The target is threonine-phosphate decarboxylase from Pseudomonadota, possibly a single domain of the enzyme.

Target sequence: MLADRPAQHLQRQRLLIDSARLQQLLTVNGLEPSGGCALFQRVELANAAQLHGFLAERGVLVRLFNTPPGIRFGLPADEPGWQRLARGLSDFQQRYK

Starting minibinder sequence: SAAAAAGLGANGVLTEETLRAFVADMKREGADPEDVRDFVENFRRFLRSPEVRRLQRRLRRAKSPEERKRLMERQLELLYRQINAQ

Here is the predicted structure of the unmutated complex.
Amino acid sequence: MLADRPAQHLQRQRLLIDSARLQQLLTVNGLEPSGGCALFQRVELANAAQLHGFLAERGVLVRLFNTPPGIRFGLPADEPGWQRLARGLSDFQQRYK
Amino acid sequence: SAAAAAGLGANGVLTEETLRAFVADMKREGADPEDVRDFVENFRRFLRSPEVRRLQRRLRRAKSPEERKRLMERQLELLYRQINAQ
């Protein structure tokens, strides 16, 4: 049990870093998380369906909800995934202010 | 944070116990029941995946800190991919 502590701590730290990165990325692009946990964030927005399609066209898969309109964002699996998400959110914000 | 309370498995292996800890944290933070259900289903699919099972066997046997870190990072990548599947 004690011999495994550094490995457990390392994984926990990575998850916390990834979670914080997602929250910050959403916030800097004008999206305020309305709920979630370390592994995903929900954002409620009236044009959720539009954002969902916009991101899908750019290879970013997120979960769309209709009632209320919203998106669930998961943690990208790798750095290219992070970059696609960041670019998609930035482009969406610029296009739809 | 919910991740801070999660019970990770020995040697960094993610297990059913880890899933239970994540679910408990999600519920404590008020996560939508649909999101919890989706996560549970996807986590269990992750655990059953042959690629993940092979990786976890290697992780349990890993002798160097560098190999353990690399395998733990890959394990997390595979988890994120699975839970992001729609």

All structures and binding effects described here are computed predictions, not measurements.

The first mutant is N11G/Q75M/R81E. In the starting binder, Asn11 makes a backbone hydrogen bond with target Asp4, Gln75 grazes target Gln11, and Arg81 rests on target Ala77 while pairing with Asp78. Predicted affinity is essentially unchanged. Gly11 only brushes target Gln8, Met75 has no stable partner, and Glu81 keeps the Ala77 contact alone. The lost salt bridge may be dispensable, or offset by new contacts elsewhere. The starting design remains the parent sequence, which is replaced only when a mutant improves on it.

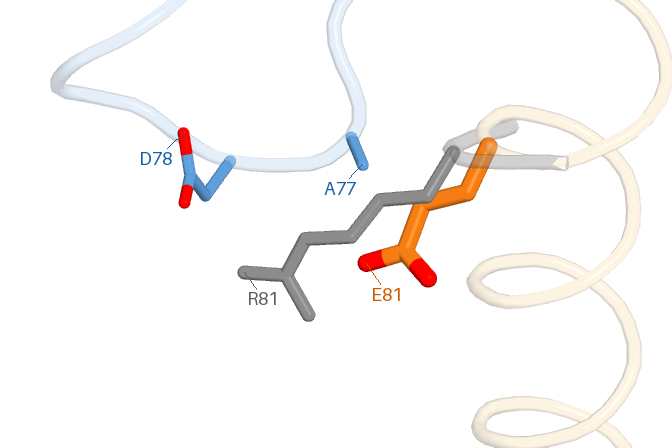
R81E beside target Ala77 and Asp78, with the old side chain in gray, the new one in orange and target residues in blue. Throughout, dashed lines are the polar contacts of just the one model drawn; some don't hold up in repeat predictions, and the text doesn't count them.

M72E puts a charge in place of a methionine that lies against target Ala7, Leu10 and Gln11. The mutant is predicted to bind about as well as the parent sequence. Glu72 loses Leu10 but still meets the other two, suggesting that this site does not require a hydrophobic residue.

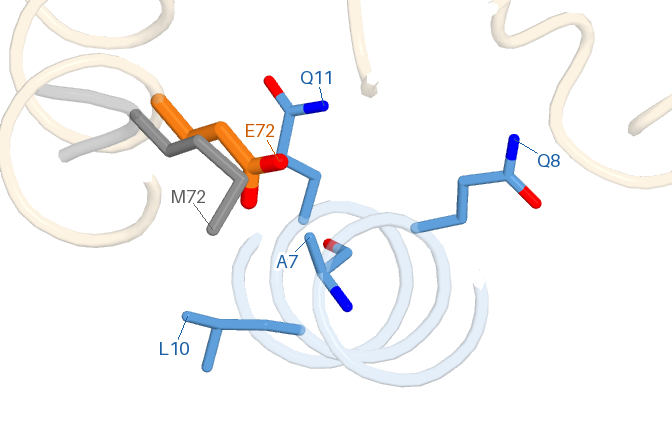
M72E with target Ala7, Gln8, Leu10 and Gln11.

D35Q neutralizes an aspartate that sits on target Phe40 and forms salt bridges with Arg42 and Arg72. Predicted affinity is lower. Gln35 contacts only target Phe65, and binder Asp32 no longer packs against Arg42. A neutral amide probably cannot replace a carboxylate between these arginines.

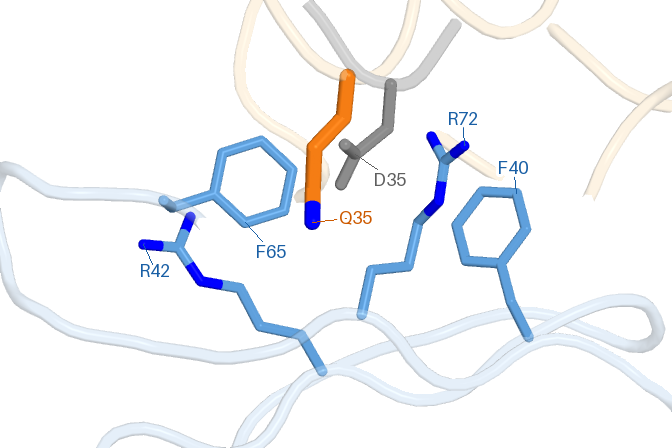
D35Q with target Phe40, Arg42, Phe65 and Arg72.

Y80E replaces a tyrosine that nestles among target Leu15, Asp18, Leu75 and Ala77 and hydrogen-bonds to Asp18. This mutant is predicted to bind far worse. No reliable bound arrangement emerges, so its contacts cannot be described. Glutamate would remove the ring from a largely nonpolar site and bring a like charge near Asp18, and either could be responsible.

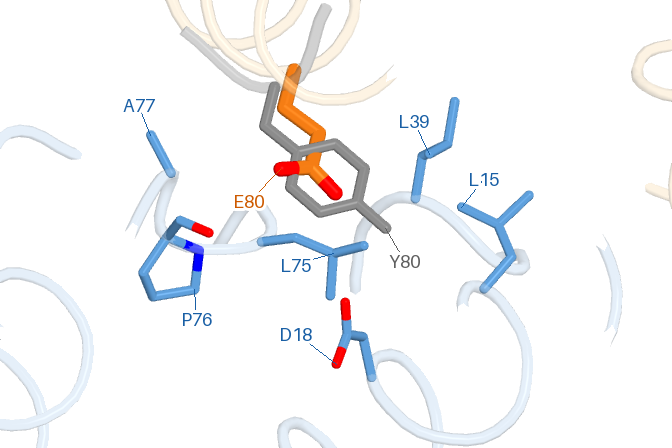
Y80E with target Leu15, Asp18, Leu39, Leu75 and Ala77.

Q86P changes the binder's C-terminal residue, which leans on target Arg63. Predicted affinity holds steady. Pro86 makes no lasting contact, so the original one appears to contribute little.

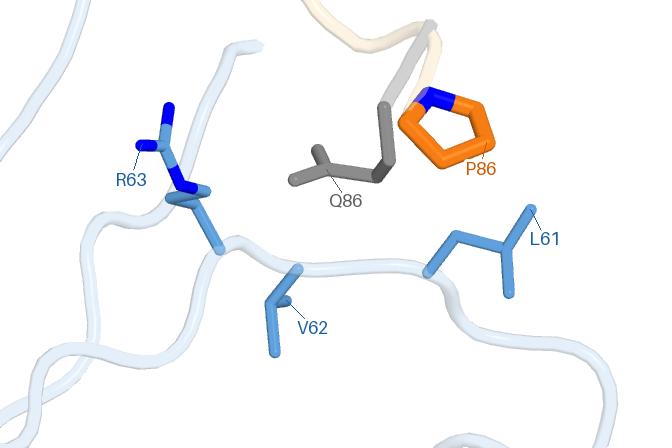
Q86P near target Leu61, Val62 and Arg63.

R45G removes a side chain in the binder's third helix that has no consistent target partner. Binding is predicted to stay much the same. Gly45 is also out of contact, and the helix seems to tolerate the added flexibility.

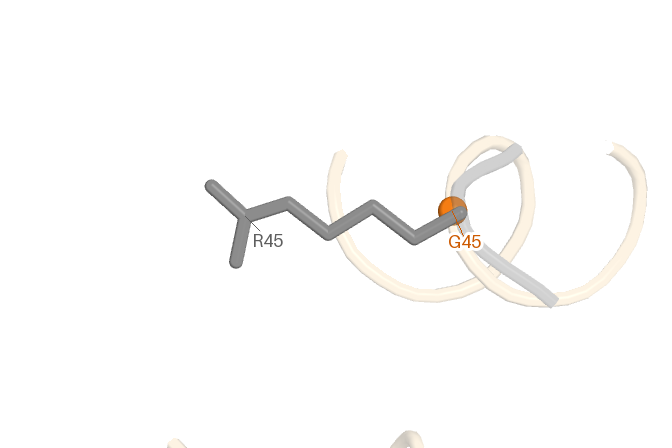
R45G, with no target residue near enough to show.

A3M enlarges an alanine in the binder's first helix that touches target Leu16. Predicted affinity is comparable to that of the parent sequence. Met3 meets target Ala38 instead, apparently exchanging one minor nonpolar contact for another.

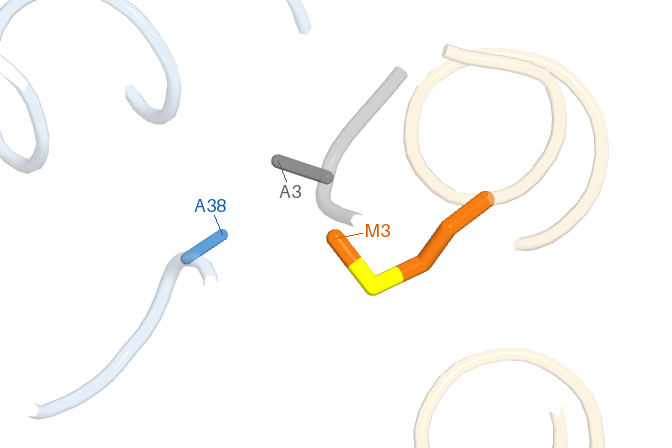
A3M near target Ala38, with the old binder superimposed on the new pose.

A2L alters the adjacent alanine, which just reaches target Ala38. The mutant is predicted to bind neither better nor worse. Leu2 lies against target Arg12, while binder Ile83 loses contact with target Leu39, so any gain may be cancelled out.

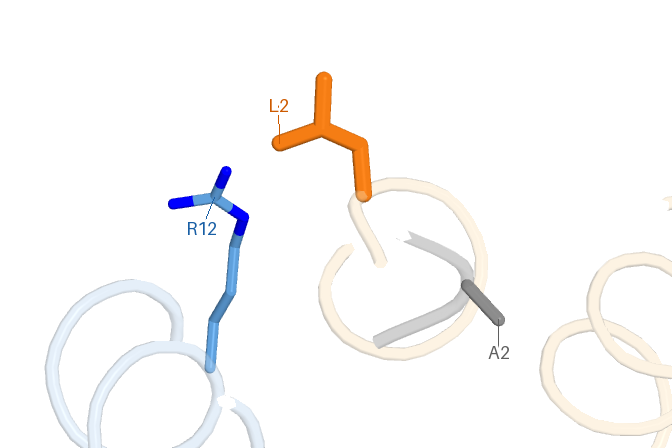
A2L near target Arg12, with the old binder overlaid on the new pose.

L76H replaces a leucine in the binder's fifth helix that packs against target Arg14. Predicted affinity is far lower. His76 retains that contact and even hydrogen-bonds to Arg14, but binder Tyr80 separates from target Leu15, and the Gly9 bond to target Gln8 and the Glu34 contact with target Phe65 disappear. The polar ring probably disturbs the wider fit at a cost the new bond cannot repay.

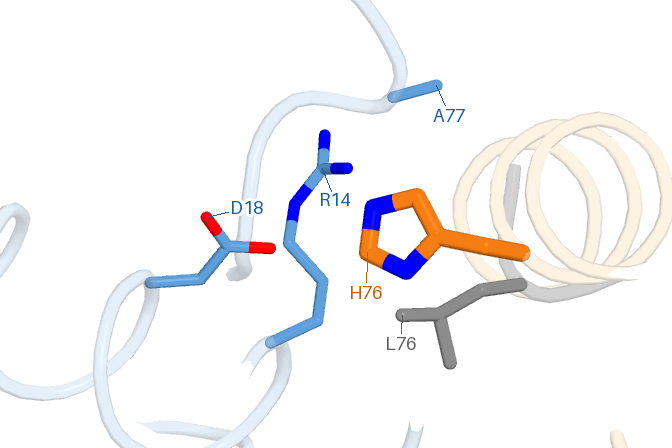
L76H with target Arg14, Asp18 and Ala77.

L8V shortens a binder loop residue that rests on target Gln11 and Arg12. No appreciable change in affinity is predicted. Val8 falls out of regular contact, which suggests that the leucine's packing is not essential.

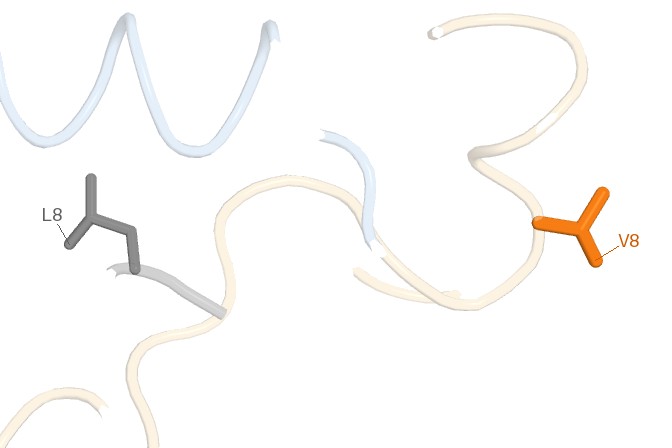
L8V, with the old binder superimposed on the new pose and no target residue near enough to show.

D32Y replaces a loop aspartate that lies against target Arg42 and forms a salt bridge with it. The mutant is predicted to bind better. Tyr32 spreads over target Gly35, Arg42 and Glu44 and hydrogen-bonds to Ser34 and Glu44, while binder Asp38 gains packing against target Arg72. Broader coverage of these strands, with a hydroxyl for their polar groups, likely outweighs the lost charge pair. This mutant becomes the parent sequence.

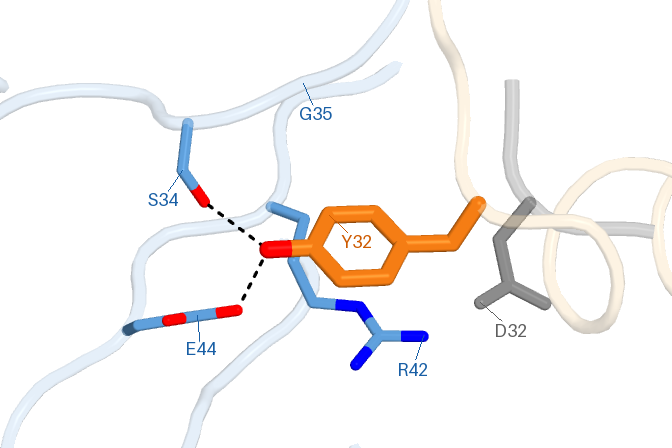
D32Y with target Ser34, Gly35, Arg42 and Glu44.

A31L enlarges the neighboring alanine, which sits on target Gly36. Predicted affinity is lower than for the new parent sequence. Leu31 reaches further, to target Cys37 and Phe40, but binder Tyr32 loses its bond to Ser34 and its packing on Glu44, and binder Asp35 packs less well on target Arg72. The extra bulk seems to displace more useful neighbors.

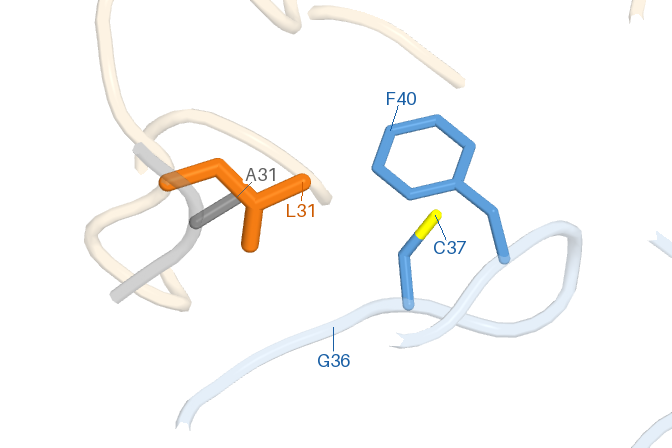
A31L with target Gly36, Cys37 and Phe40.

Q86Y puts an aromatic ring in place of the terminal glutamine beside target Arg63. The mutant is predicted to bind about equally well. Tyr86 keeps the same contact, further evidence that this position has little influence.

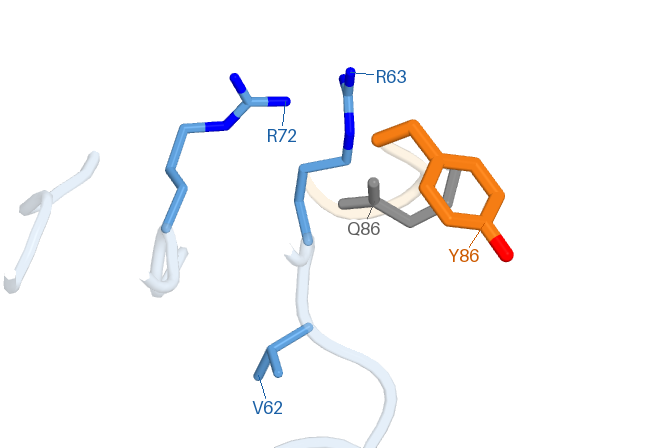
Q86Y with target Val62, Arg63 and Arg72.

In A5E/L8M/E73D, the residues replaced are Ala5, now resting on target Arg12, Leu8, resting on target Gln11, and Glu73, paired with target Arg14. Predicted affinity is higher. Glu5 adds a salt bridge to Arg12, Met8 spans target Gln8, Gln11 and Arg12, and Asp73 preserves the bridge to Arg14. Better charge matching and wider packing along this target helix could both help, but their effects cannot be separated here. All three substitutions join the parent sequence.

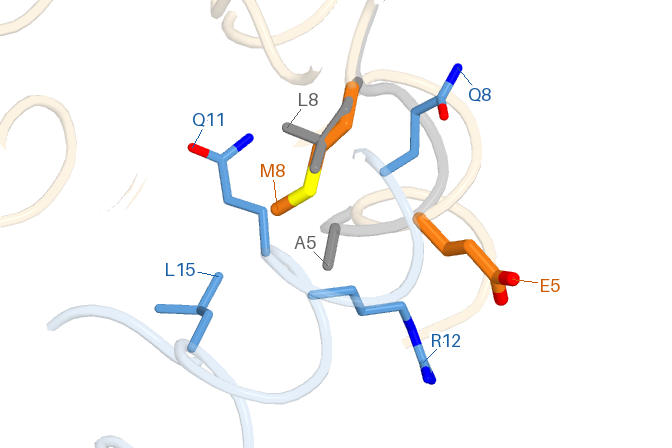
L8M and A5E with target Gln8, Gln11, Arg12 and Leu15.

E29R/Y32M/E34Y alters the binder surface facing the target's strands. Glu29 skims target residues Gly36 to Ala38, Tyr32 bonds to Ser34 and Glu44, and Glu34 pairs with Arg63 while touching Phe65. The mutant is predicted to bind much worse. Arg29 meets Cys37, Met32 retains only Arg42, and Tyr34 keeps Phe65 but trades the salt bridge for a hydrogen bond. Losing the Tyr32 network and making the binder more positive opposite an arginine-rich surface are both plausible causes.

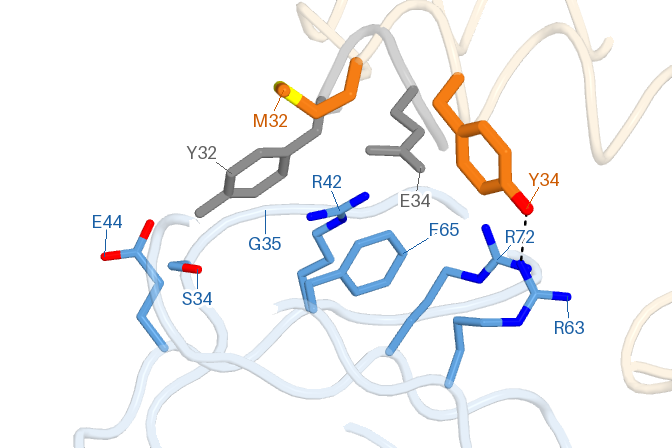
E34Y and Y32M with target Ser34, Arg42, Glu44, Arg63 and Phe65.

Q75H replaces a glutamine that, in the current parent sequence, hydrogen-bonds to target Gln11. Predicted affinity is lower. His75 makes only glancing contact with Gln11, and new packing between binder Leu79 and target Leu39 does not compensate. The lost bond may be the reason, since Q75M was tolerated, alongside other substitutions, when that bond was absent.

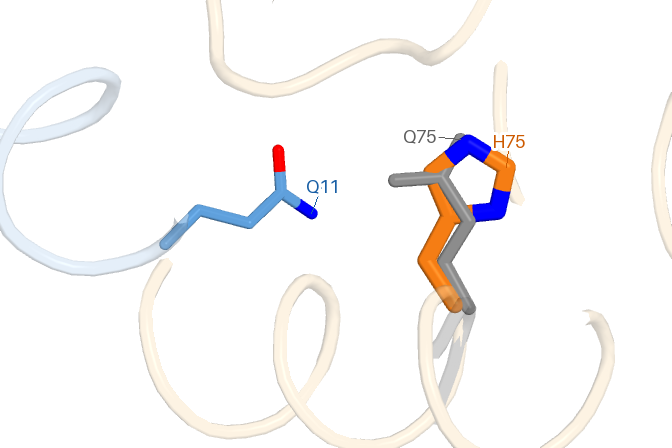
Q75H with target Gln11.

E5A/A10S/L14V reverts the glutamate paired with target Arg12 and changes two loop residues that lightly touch target Gln8 and Gln11, respectively. Predicted affinity stays about level. Ala5 lies against target Arg12 and Leu16, while Ser10 and Val14 remain marginal. The Glu5 salt bridge therefore looks optional, although the accompanying substitutions could mask its loss.

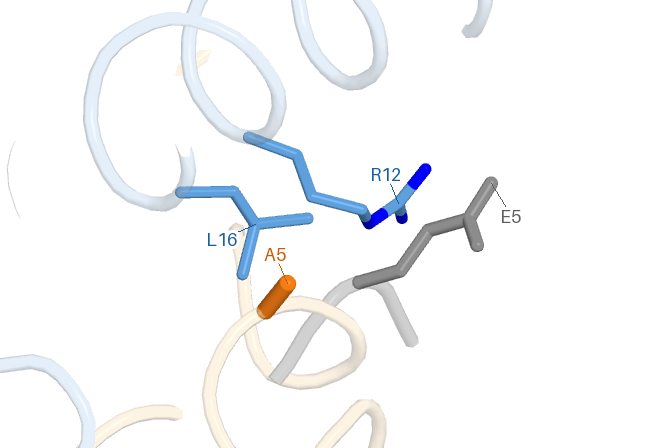
E5A with target Arg12 and Leu16.

Y32P/S49D/P65D replaces the tyrosine bonded to target Ser34 and Glu44, a serine with no regular partner, and a proline that grazes target Ala3. The mutant is predicted to bind far worse. Pro32 scarcely reaches target Arg42, neither aspartate engages the target, and binder Gln75 loses its bond to target Gln11. Removal of Tyr32 is the likeliest cause, though effects of the other substitutions on the fold cannot be excluded.

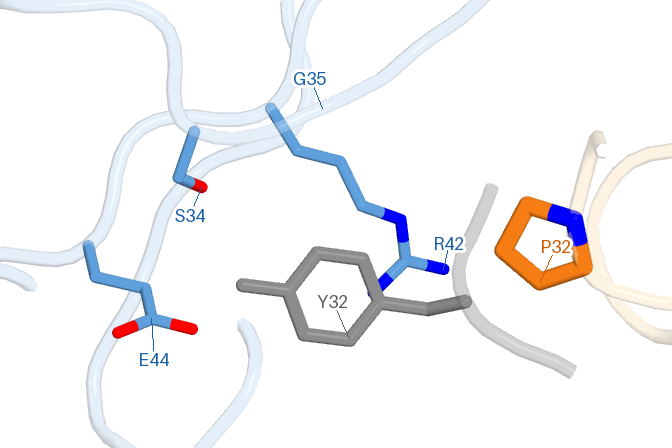
Y32P with target Ser34, Gly35, Arg42 and Glu44.

The best design overall carries A5E/L8M/D32Y/E73D. It is predicted to bind far better than the starting design, and its interface is modelled with confidence.

Final sequence: SAAAEAGMGANGVLTEETLRAFVADMKREGAYPEDVRDFVENFRRFLRSPEVRRLQRRLRRAKSPEERKRLMDRQLELLYRQINAQ

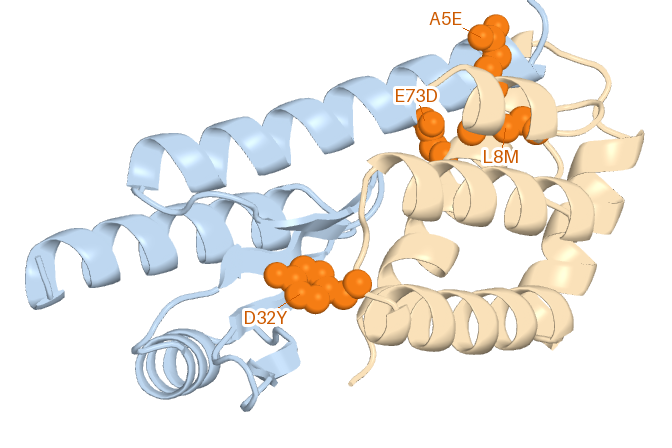
The final complex, with the target in pale blue, the binder in pale orange and side chains that differ from the start as orange spheres.

On the target's strands, the predictions favor a tyrosine at binder position 32, reaching target Ser34 and Glu44, with a small residue beside it at 31. They also favor a carboxylate at 35 between target Arg42 and Arg72. Binder Glu34 and Asp38 extend this acidic patch toward target Arg63, though neither is tested alone.

Along the target's helix, the favored binder residues are Tyr80 against Leu15 and Asp18, a nonpolar Leu76 against Arg14, and Gln75 bonded to Gln11. Glu5, Met8 and Asp73 are supported only as a group. Binder Phe22, Met26, Phe39 and Ile83 supply hydrophobic packing around target Leu39 and Phe40, but are never varied. Binder positions 2, 3, 45, 72 and 86 tolerate the substitutions tried.

The predictions argue against an acid at 80, histidine at 75 or 76, a neutral amide at 35, added bulk at 31 and removal of Tyr32. For this target, a new contact appears worthwhile only when it leaves the main existing ones in place.